Side-chain replacements in a minibinder against a YokE-like PH domain

The target was a YokE-like PH domain-containing protein from Bacillaceae, or possibly one domain of it: MEILANLPYIIITRSIENNIQFQREEEHEITLSSQQVCTSFDSFLLDEVLDISYRFFSKDMGFLYLHTTKGMHAYAVKTSPKPFIEKFKSIK

The starting design was a minibinder of 66 residues: EEHFNLTPEKVREVIRLASEMMRRRGLSIDFGRGGDPQTIVTIAVAAAEYYGDEETKERILRVARQ

Computed backbone of the complex, before any changes:
């Protein structure tokens, strides 16, 4: 399976230790191949991913949205997803 | 980017509205891992915008702004 592009995303969790709230970021990746889009928890056949959209609300943070035949999935991103989206569109 | 004062009750209602909108289309909505209330509202609004459901979008925002 050939990896054509990847996009880092994060999962933000919050915990309370000694009455202080902490925020932790776990790094993950979305990968694109000729056959599928894979994340840490899901995989989608390329035909199942109908569209990919995104919105940034600051220079350093935004969301990428996968619109699939089963619904919408959202991923927090800190880098521009434009190269990933362009590669996806080039092989659809 | 709007920041909301979100109680657990508001968050549950936002999830309900977005999920019902998606169910009417035979779809589901994934709010991701982490469960942050602001993120849940952001995703719910994005879904309503994507599917052109302005009524649901306004209901979600009304709940969040209460």
């Amino acid at each position: 399976m050939e990896i054509l592009a990847n996009l880092p995303y994060i999962i933000i969790t919050r915990s309370i230790e000694n009455n202080i709230q902490f925020q932790r970021e776990e790094e993950h990746e979305i990968t694109l191949s000729s056959q599928q889009v894979c994340t840490s928890f899901d995989s989608f056949l390329l035909d199942e991913v109908l569209d990919i959209s995104y919105r940034f609300f600051s220079k350093d943070m935004g969301f990428l949205y996968l619109h699939t035949t089963k619904g919408m999935h959202a991923y927090a991103v800190k880098t521009s997803p434009k190269p990933f989206i362009e590669k996806f569109k080039s092989i659809k | 980017e709007e920041h909301f004062n979100l109680t657990p009750e508001k968050v549950r209602e936002v999830i309900r509205l977005a999920s019902e909108m998606m169910r009417r289309r035979g779809l589901s909505i994934d709010f991701g891992r982490g469960g942050d209330p602001q993120t849940i509202v952001t995703i719910a609004v994005a879904a309503a915008e994507y599917y052109g459901d302005e009524e649901t979008k306004e209901r979600i925002l009304r709940v969040a702004r209460q």

The site lay mostly on the target's strands. A short binder strand, S28 to D30, formed backbone hydrogen bonds with target K70 and M72, with binder L27 resting alongside. The binder's second helix covered target F63, Y65, H67, M72 and A74 and made polar contacts with target D51 and R55. Binder loops reached target I11, R14, F41 and F57.

All structures and outcomes described here were computed predictions of the interface, not measurements. Each round applied one or more replacements to the running best, which was initially the starting design.

Round 1. As a variant of the running best, M22V was a weaker predicted binder. M22, in the binder's first helix, had only grazed target G71 and M72, yet the valine variant could not be placed reliably on the target. Such light contact did not explain the loss.

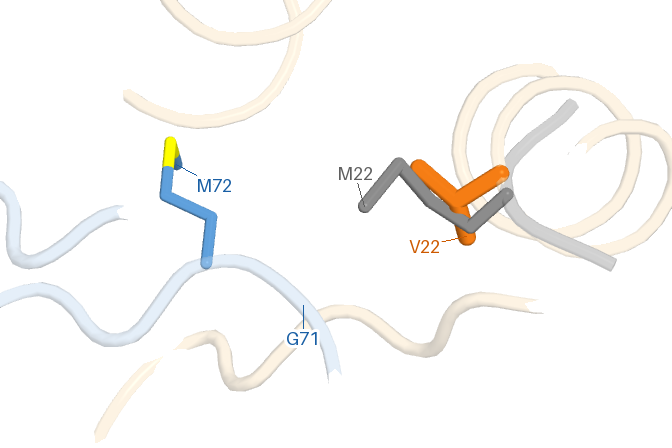
Binder M22V near target G71 and M72, with the old side chain in gray, the new one in orange and target residues in blue. Each close-up shows one of several predicted models, with close polar atoms joined by dashes; the text follows the consensus of the predictions, so the two can differ.

Round 2. Predicted binding with I29W worsened sharply. I29, in the binder's strand, had rested against target M72, and with tryptophan there the binding mode became uncertain. The indole was probably too bulky for a position where the two backbones ran close together.

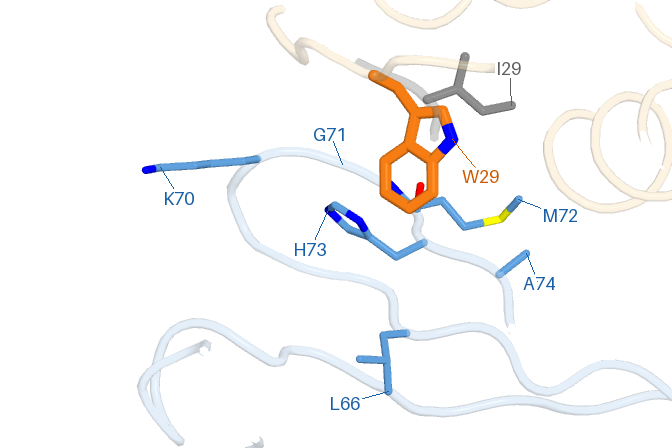
Binder I29W, superimposed on the earlier design's pose, with target L66 and K70 to A74.

Round 3. For L27Y, computed binding went down steeply. The leucine, in the loop before the binder's strand, had lain against target K70 and G71, whereas the tyrosine variant had no well-defined placement. A long aromatic side chain may have fitted poorly against this target loop.

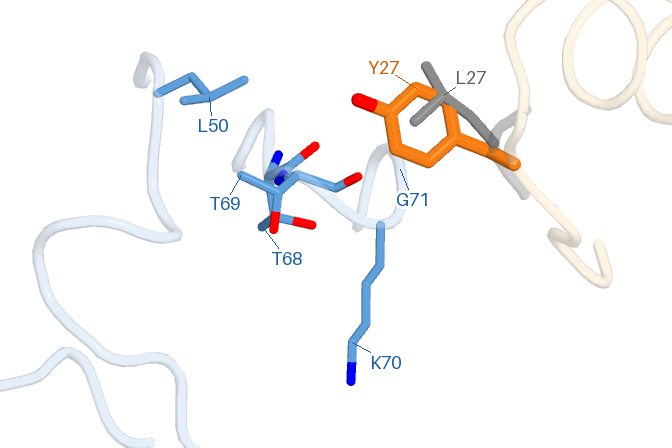
Binder L27Y, overlaid on the earlier design's pose, with target L50 and T68 to G71.

Round 4. The replacement A46N outperformed the running best in predicted binding. In the binder's second helix, A46 had simply touched target Y65. Asparagine kept that contact and added hydrogen bonds to target R55 and Y65, suggesting that its amide satisfied polar groups that a methyl could not. Elsewhere, binder D30 gained a backbone hydrogen bond with target A74, and binder I43 settled against target F63 and Y65. A46N was carried forward.

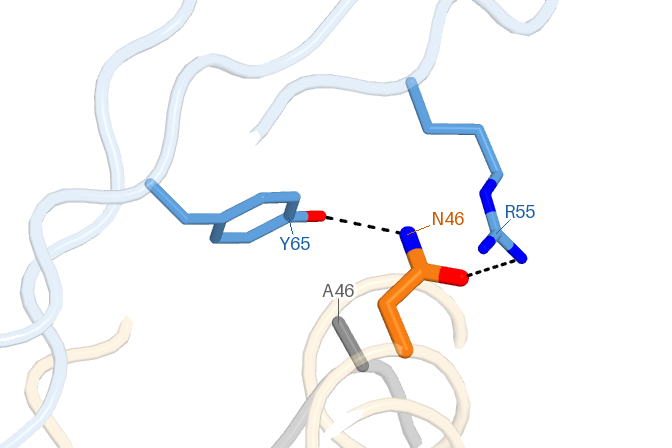
Binder A46N with target R55 and Y65.

Round 5. Against the running best, M22L was predicted to bind much more weakly. Binder M22 had made only glancing contact with target M72, but leucine, like valine, left no dependable model of the complex. The long, unbranched methionine may have supported the binder's own fold, although the interface contacts could not establish this.

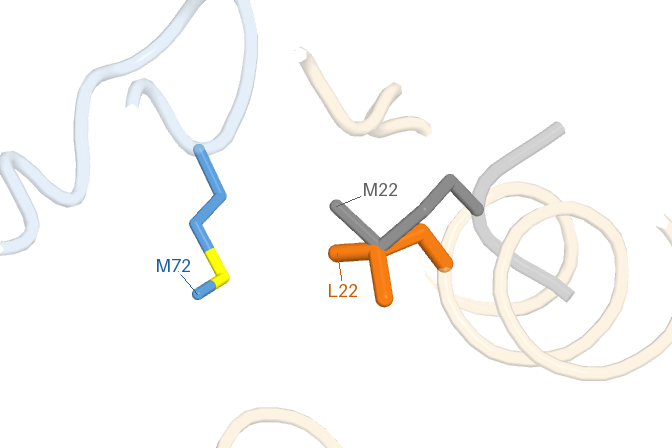
Binder M22L with target M72.

Round 6. With T39M in place, modelled binding was much stronger than for the running best. T39, early in the binder's second helix, had contacted target F63, and methionine retained that contact while also reaching target I12. The longer, flexible side chain plausibly covered a hydrophobic patch that the short, polar threonine could not span. T39M joined A46N in the running best.

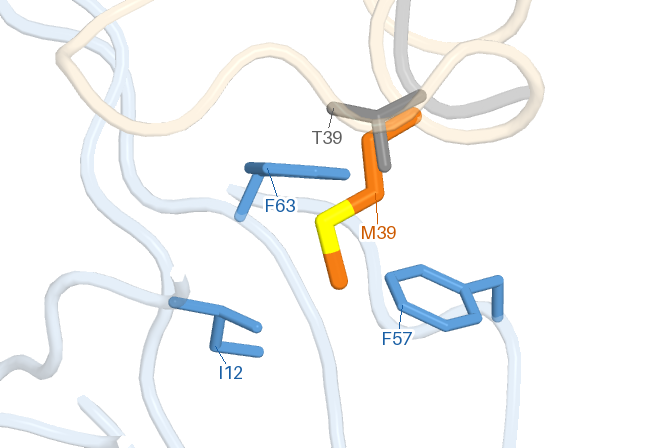
Binder T39M with target I12, F57 and F63.

Round 7. The I43L variant was a far weaker predicted binder than the running best. From the middle of the binder's second helix, I43 had nestled against target F63, Y65 and A74, and with leucine no trustworthy arrangement emerged. Because the two residues are isomers, the loss pointed to shape, perhaps the shift of the branch point away from the backbone.

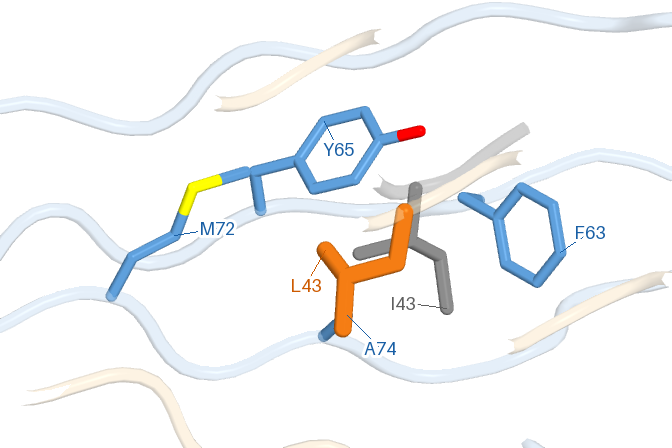
Binder I43L with target F63, Y65, M72 and A74.

Round 8. Predicted binding with I43V held at about the same level. Valine stayed against target Y65 and A74 but no longer reached target F63. It shares isoleucine's branching at the beta carbon, which may have mattered more than the extra reach. The running best kept I43.

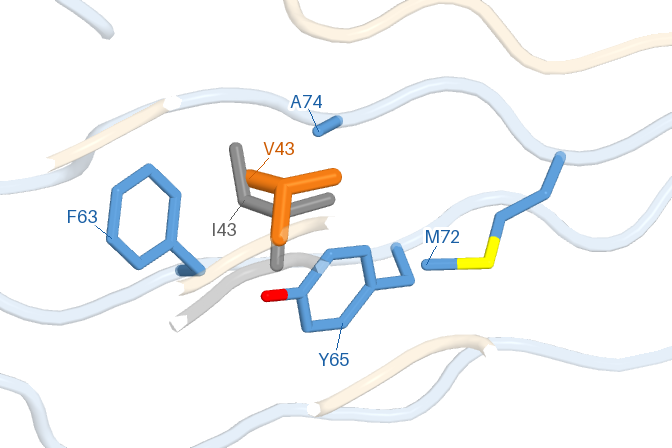
Binder I43V with target F63, Y65, M72 and A74.

Round 9. For I43W, expected binding fell a long way. The isoleucine's fit against target F63, Y65 and A74 gave way to a complex that could not be modelled with confidence. Taken with the leucine and valine results, this suggested a confined space between helix and sheet, suited to a compact, beta-branched residue.

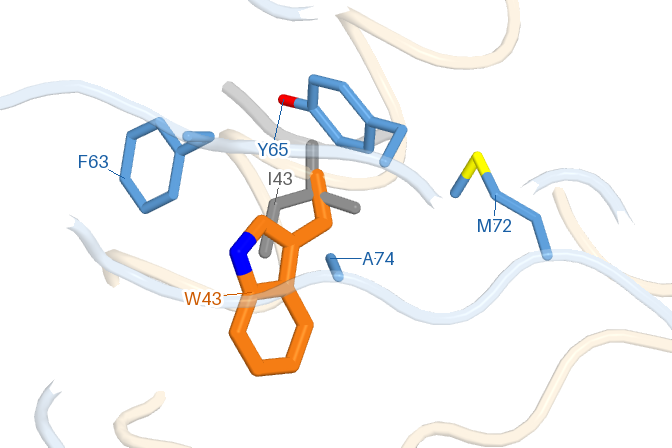
Binder I43W with target F63, Y65, M72 and A74.

Round 10. The pair S28M and Y50N underperformed the running best in computed binding. In the binder's strand, methionine preserved the backbone hydrogen bonds with target K70 and M72 but lost serine's additional bond to the K70 backbone. In the second helix, binder Y50 had hydrogen-bonded to target D51 and leaned on target H67, while asparagine merely brushed H67. Both replacements removed contacts, and this round alone could not separate their effects.

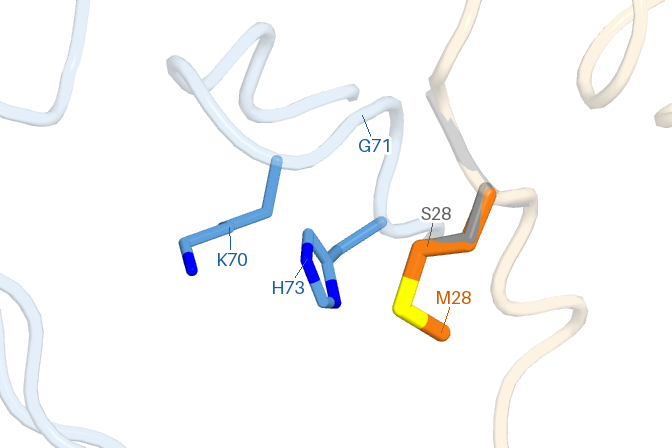
Binder S28M with target K70, G71 and H73.

Round 11. Compared with the running best, D30P with A47L was far weaker in predicted binding. Binder D30 had made backbone hydrogen bonds with target M72 and A74 and had both touched and hydrogen-bonded to target H73. Binder A47, in the second helix, had sat against target M72. The variant found no reliable position on the target. Proline lacks the amide hydrogen used in strand pairing, and leucine could have crowded M72, so either might have been responsible.

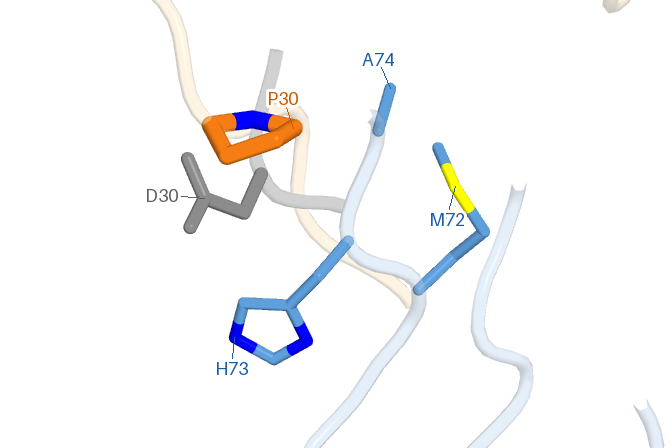
Binder D30P with target M72, H73 and A74.

Round 12. With D30T and R33P in place, modelled binding was much weaker than for the running best. Threonine removed a negative charge near target D42 and kept the backbone bond with target M72 and the contact with target H73, but the hydrogen bonds to H73 and A74 disappeared. In the following binder loop, proline still met target I11 but lost arginine's contact with target F41. Any relief of charge repulsion was apparently outweighed, though neither replacement was isolated.

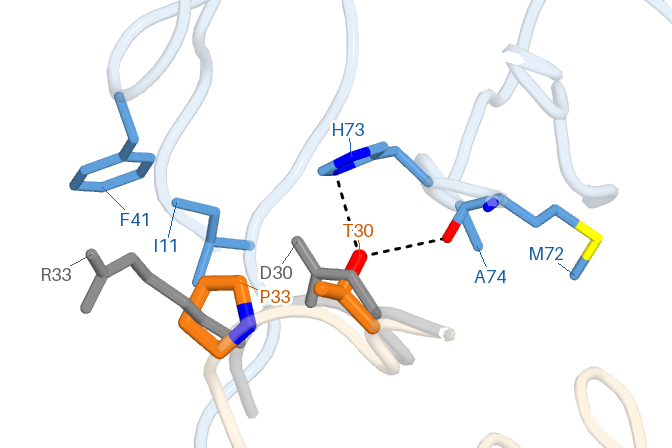
Binder D30T and R33P with target I11, F41, M72, H73 and A74.

Round 13. The variant carrying L27G and D30I was a much weaker predicted binder. Glycine removed the side chain that had met target K70 and G71, and isoleucine had no polar group to reproduce aspartate's hydrogen bond to target H73. The resulting complex was too uncertain to show new contacts, and the loss could not be assigned to either position.

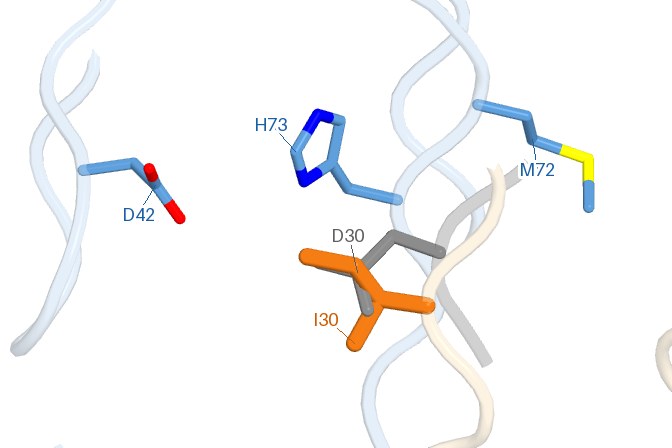
Binder D30I with target D42, M72 and H73.

Round 14. Computed binding with Y50N alone worsened greatly. The hydrogen bond to target D51 was lost, and only a marginal contact with target H67 remained, presumably because asparagine lacked tyrosine's length and flat ring. The drop was larger than when S28M accompanied it in round 10. That hinted at some compensation by S28M, which the contacts did not account for.

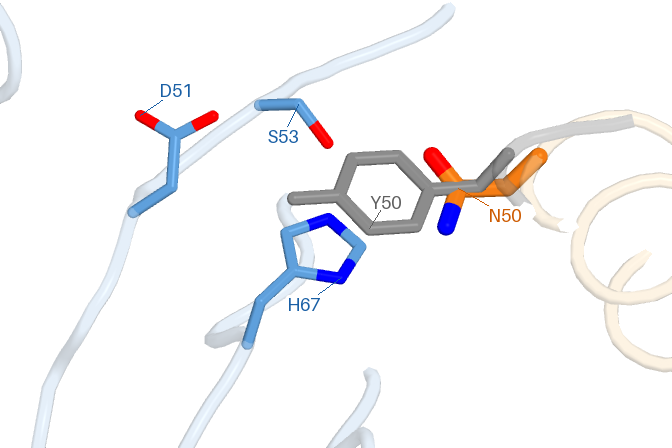
Binder Y50N with target D51, S53 and H67.

Round 15. For L27V, predicted binding dropped sharply. Valine still touched target G71 but fell short of target K70, whereas leucine had covered both. Since the larger tyrosine had also fared badly, this binder position seemed to call for leucine's particular length and shape.

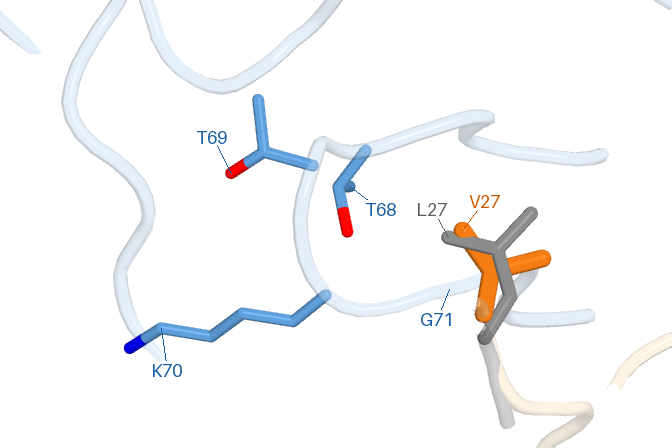
Binder L27V with target T68, T69, K70 and G71.

Round 16. The replacement Y50H underperformed the running best by a wide margin in modelled binding. Histidine lay against target H67 and hydrogen-bonded to it, but the bond to target D51 was gone, and binder N46 also lost its bond to target Y65. A ring alone therefore appeared insufficient. Both asparagine and histidine had given up the link to D51, suggesting that the reach of tyrosine's hydroxyl mattered.

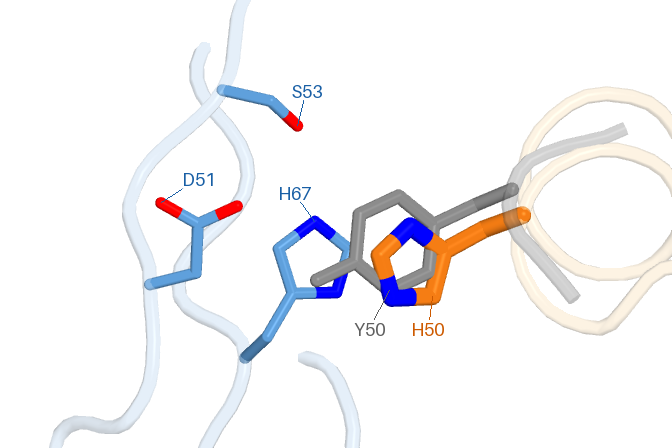
Binder Y50H with target D51, S53 and H67.

Round 17. Against the running best, E1Q with D36T was predicted to bind more strongly. At the binder's N-terminus, glutamine touched target F57 as glutamate had. In the loop before the second helix, threonine exchanged aspartate's salt bridge with target R14 for packing against the same residue. Binder G35 gained a backbone hydrogen bond with target I12, while binder I29 lost contact with target M72. The new backbone bond may have more than repaid the salt bridge, as exposed ion pairs often contribute little. Both replacements were carried forward.

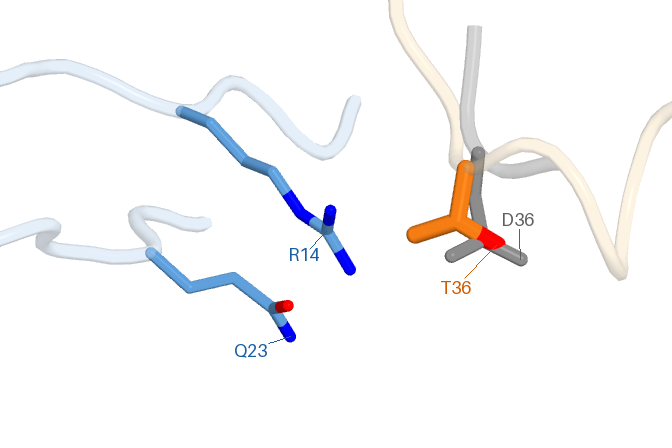
Binder D36T with target R14 and Q23.

Round 18. With the reversion Q1E in place, expected binding was about the same as for the running best. Glutamine had rested on target F57, and glutamate only skimmed target F57 and S58. Because this variant retained T36, the gain in round 17 was most likely due to D36T. The running best kept Q1.

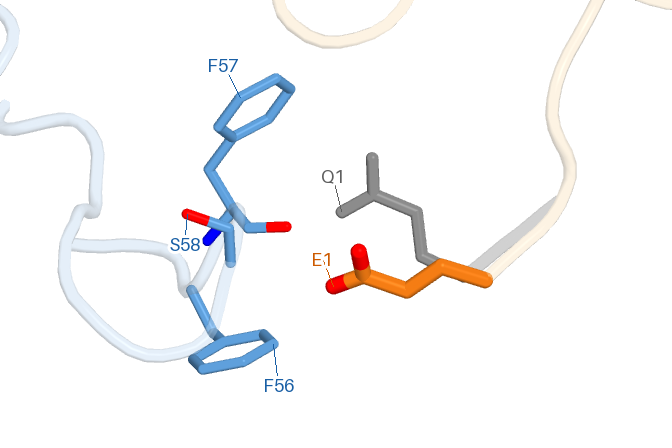
Binder Q1E with target F56, F57 and S58.

Round 19. As a variant of the running best, S28P with N46D was a far weaker predicted binder. Proline lay against target K70 and G71 and kept the backbone bond with target M72, but both hydrogen bonds to K70 were lost, as was binder L27's contact with it. Aspartate at binder position 46 kept the packing on target R55 and Y65 and the hydrogen bond to Y65, and formed a salt bridge with R55. The contacts made disrupted strand pairing the likelier cause, but neither replacement was tested alone.

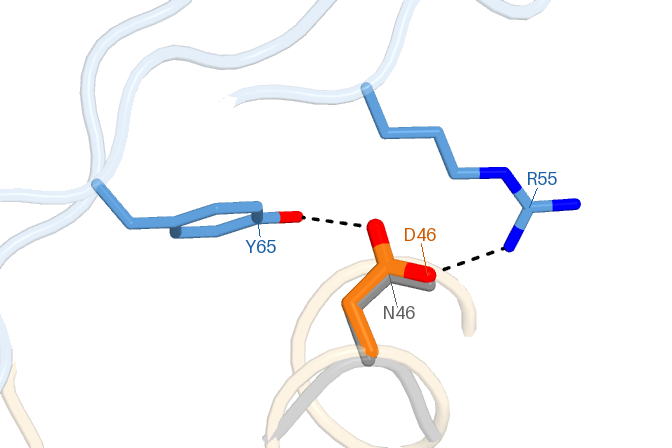
Binder N46D with target R55 and Y65.

The best design overall carried E1Q, D36T, T39M and A46N. It had a confidently modelled interface and was predicted to bind far better than the starting design.

Its sequence was: QEHFNLTPEKVREVIRLASEMMRRRGLSIDFGRGGTPQMIVTIAVNAAEYYGDEETKERILRVARQ

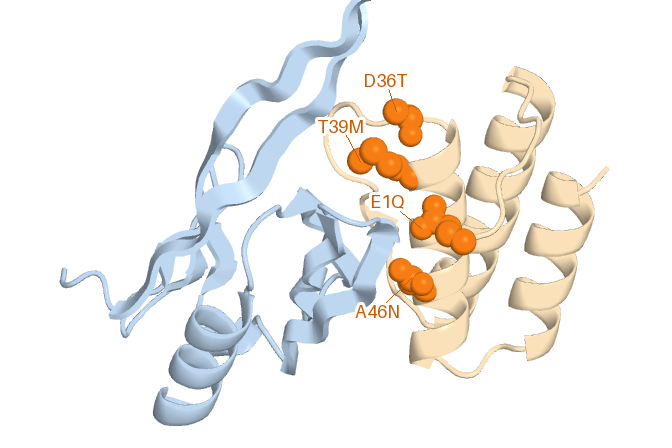
The whole final complex, with the target in pale blue, the binder in pale orange and the side chains that differ from the start as orange spheres.

Taken together, the predictions favored a binder that paired a short strand with the backbone of target K70, M72 and A74 and laid a helix across the neighboring sheet. On that helix they favored a long hydrophobic residue at position 39, where methionine finally contacted target I12, F57, M61 and F63, and a beta-branched isoleucine or valine at 43. Asparagine suited position 46, bonding to target R55 and Y65, and tyrosine suited 50, spanning target H67 and D51. Outside the helix, they favored leucine at 27 against target K70 and G71, threonine over aspartate at 36 beside target R14, and methionine at 22 despite its slight contact. Position 1 accepted glutamine or glutamate.

The predictions disfavored bulky aromatics at binder positions 27, 29 and 43, leucine at 43, branched residues at 22, and shorter side chains at 27 and 50. On the less direct evidence of paired replacements, they also favored keeping binder D30, R33 and the small A47, and keeping proline out of the pairing strand and the loop that followed it.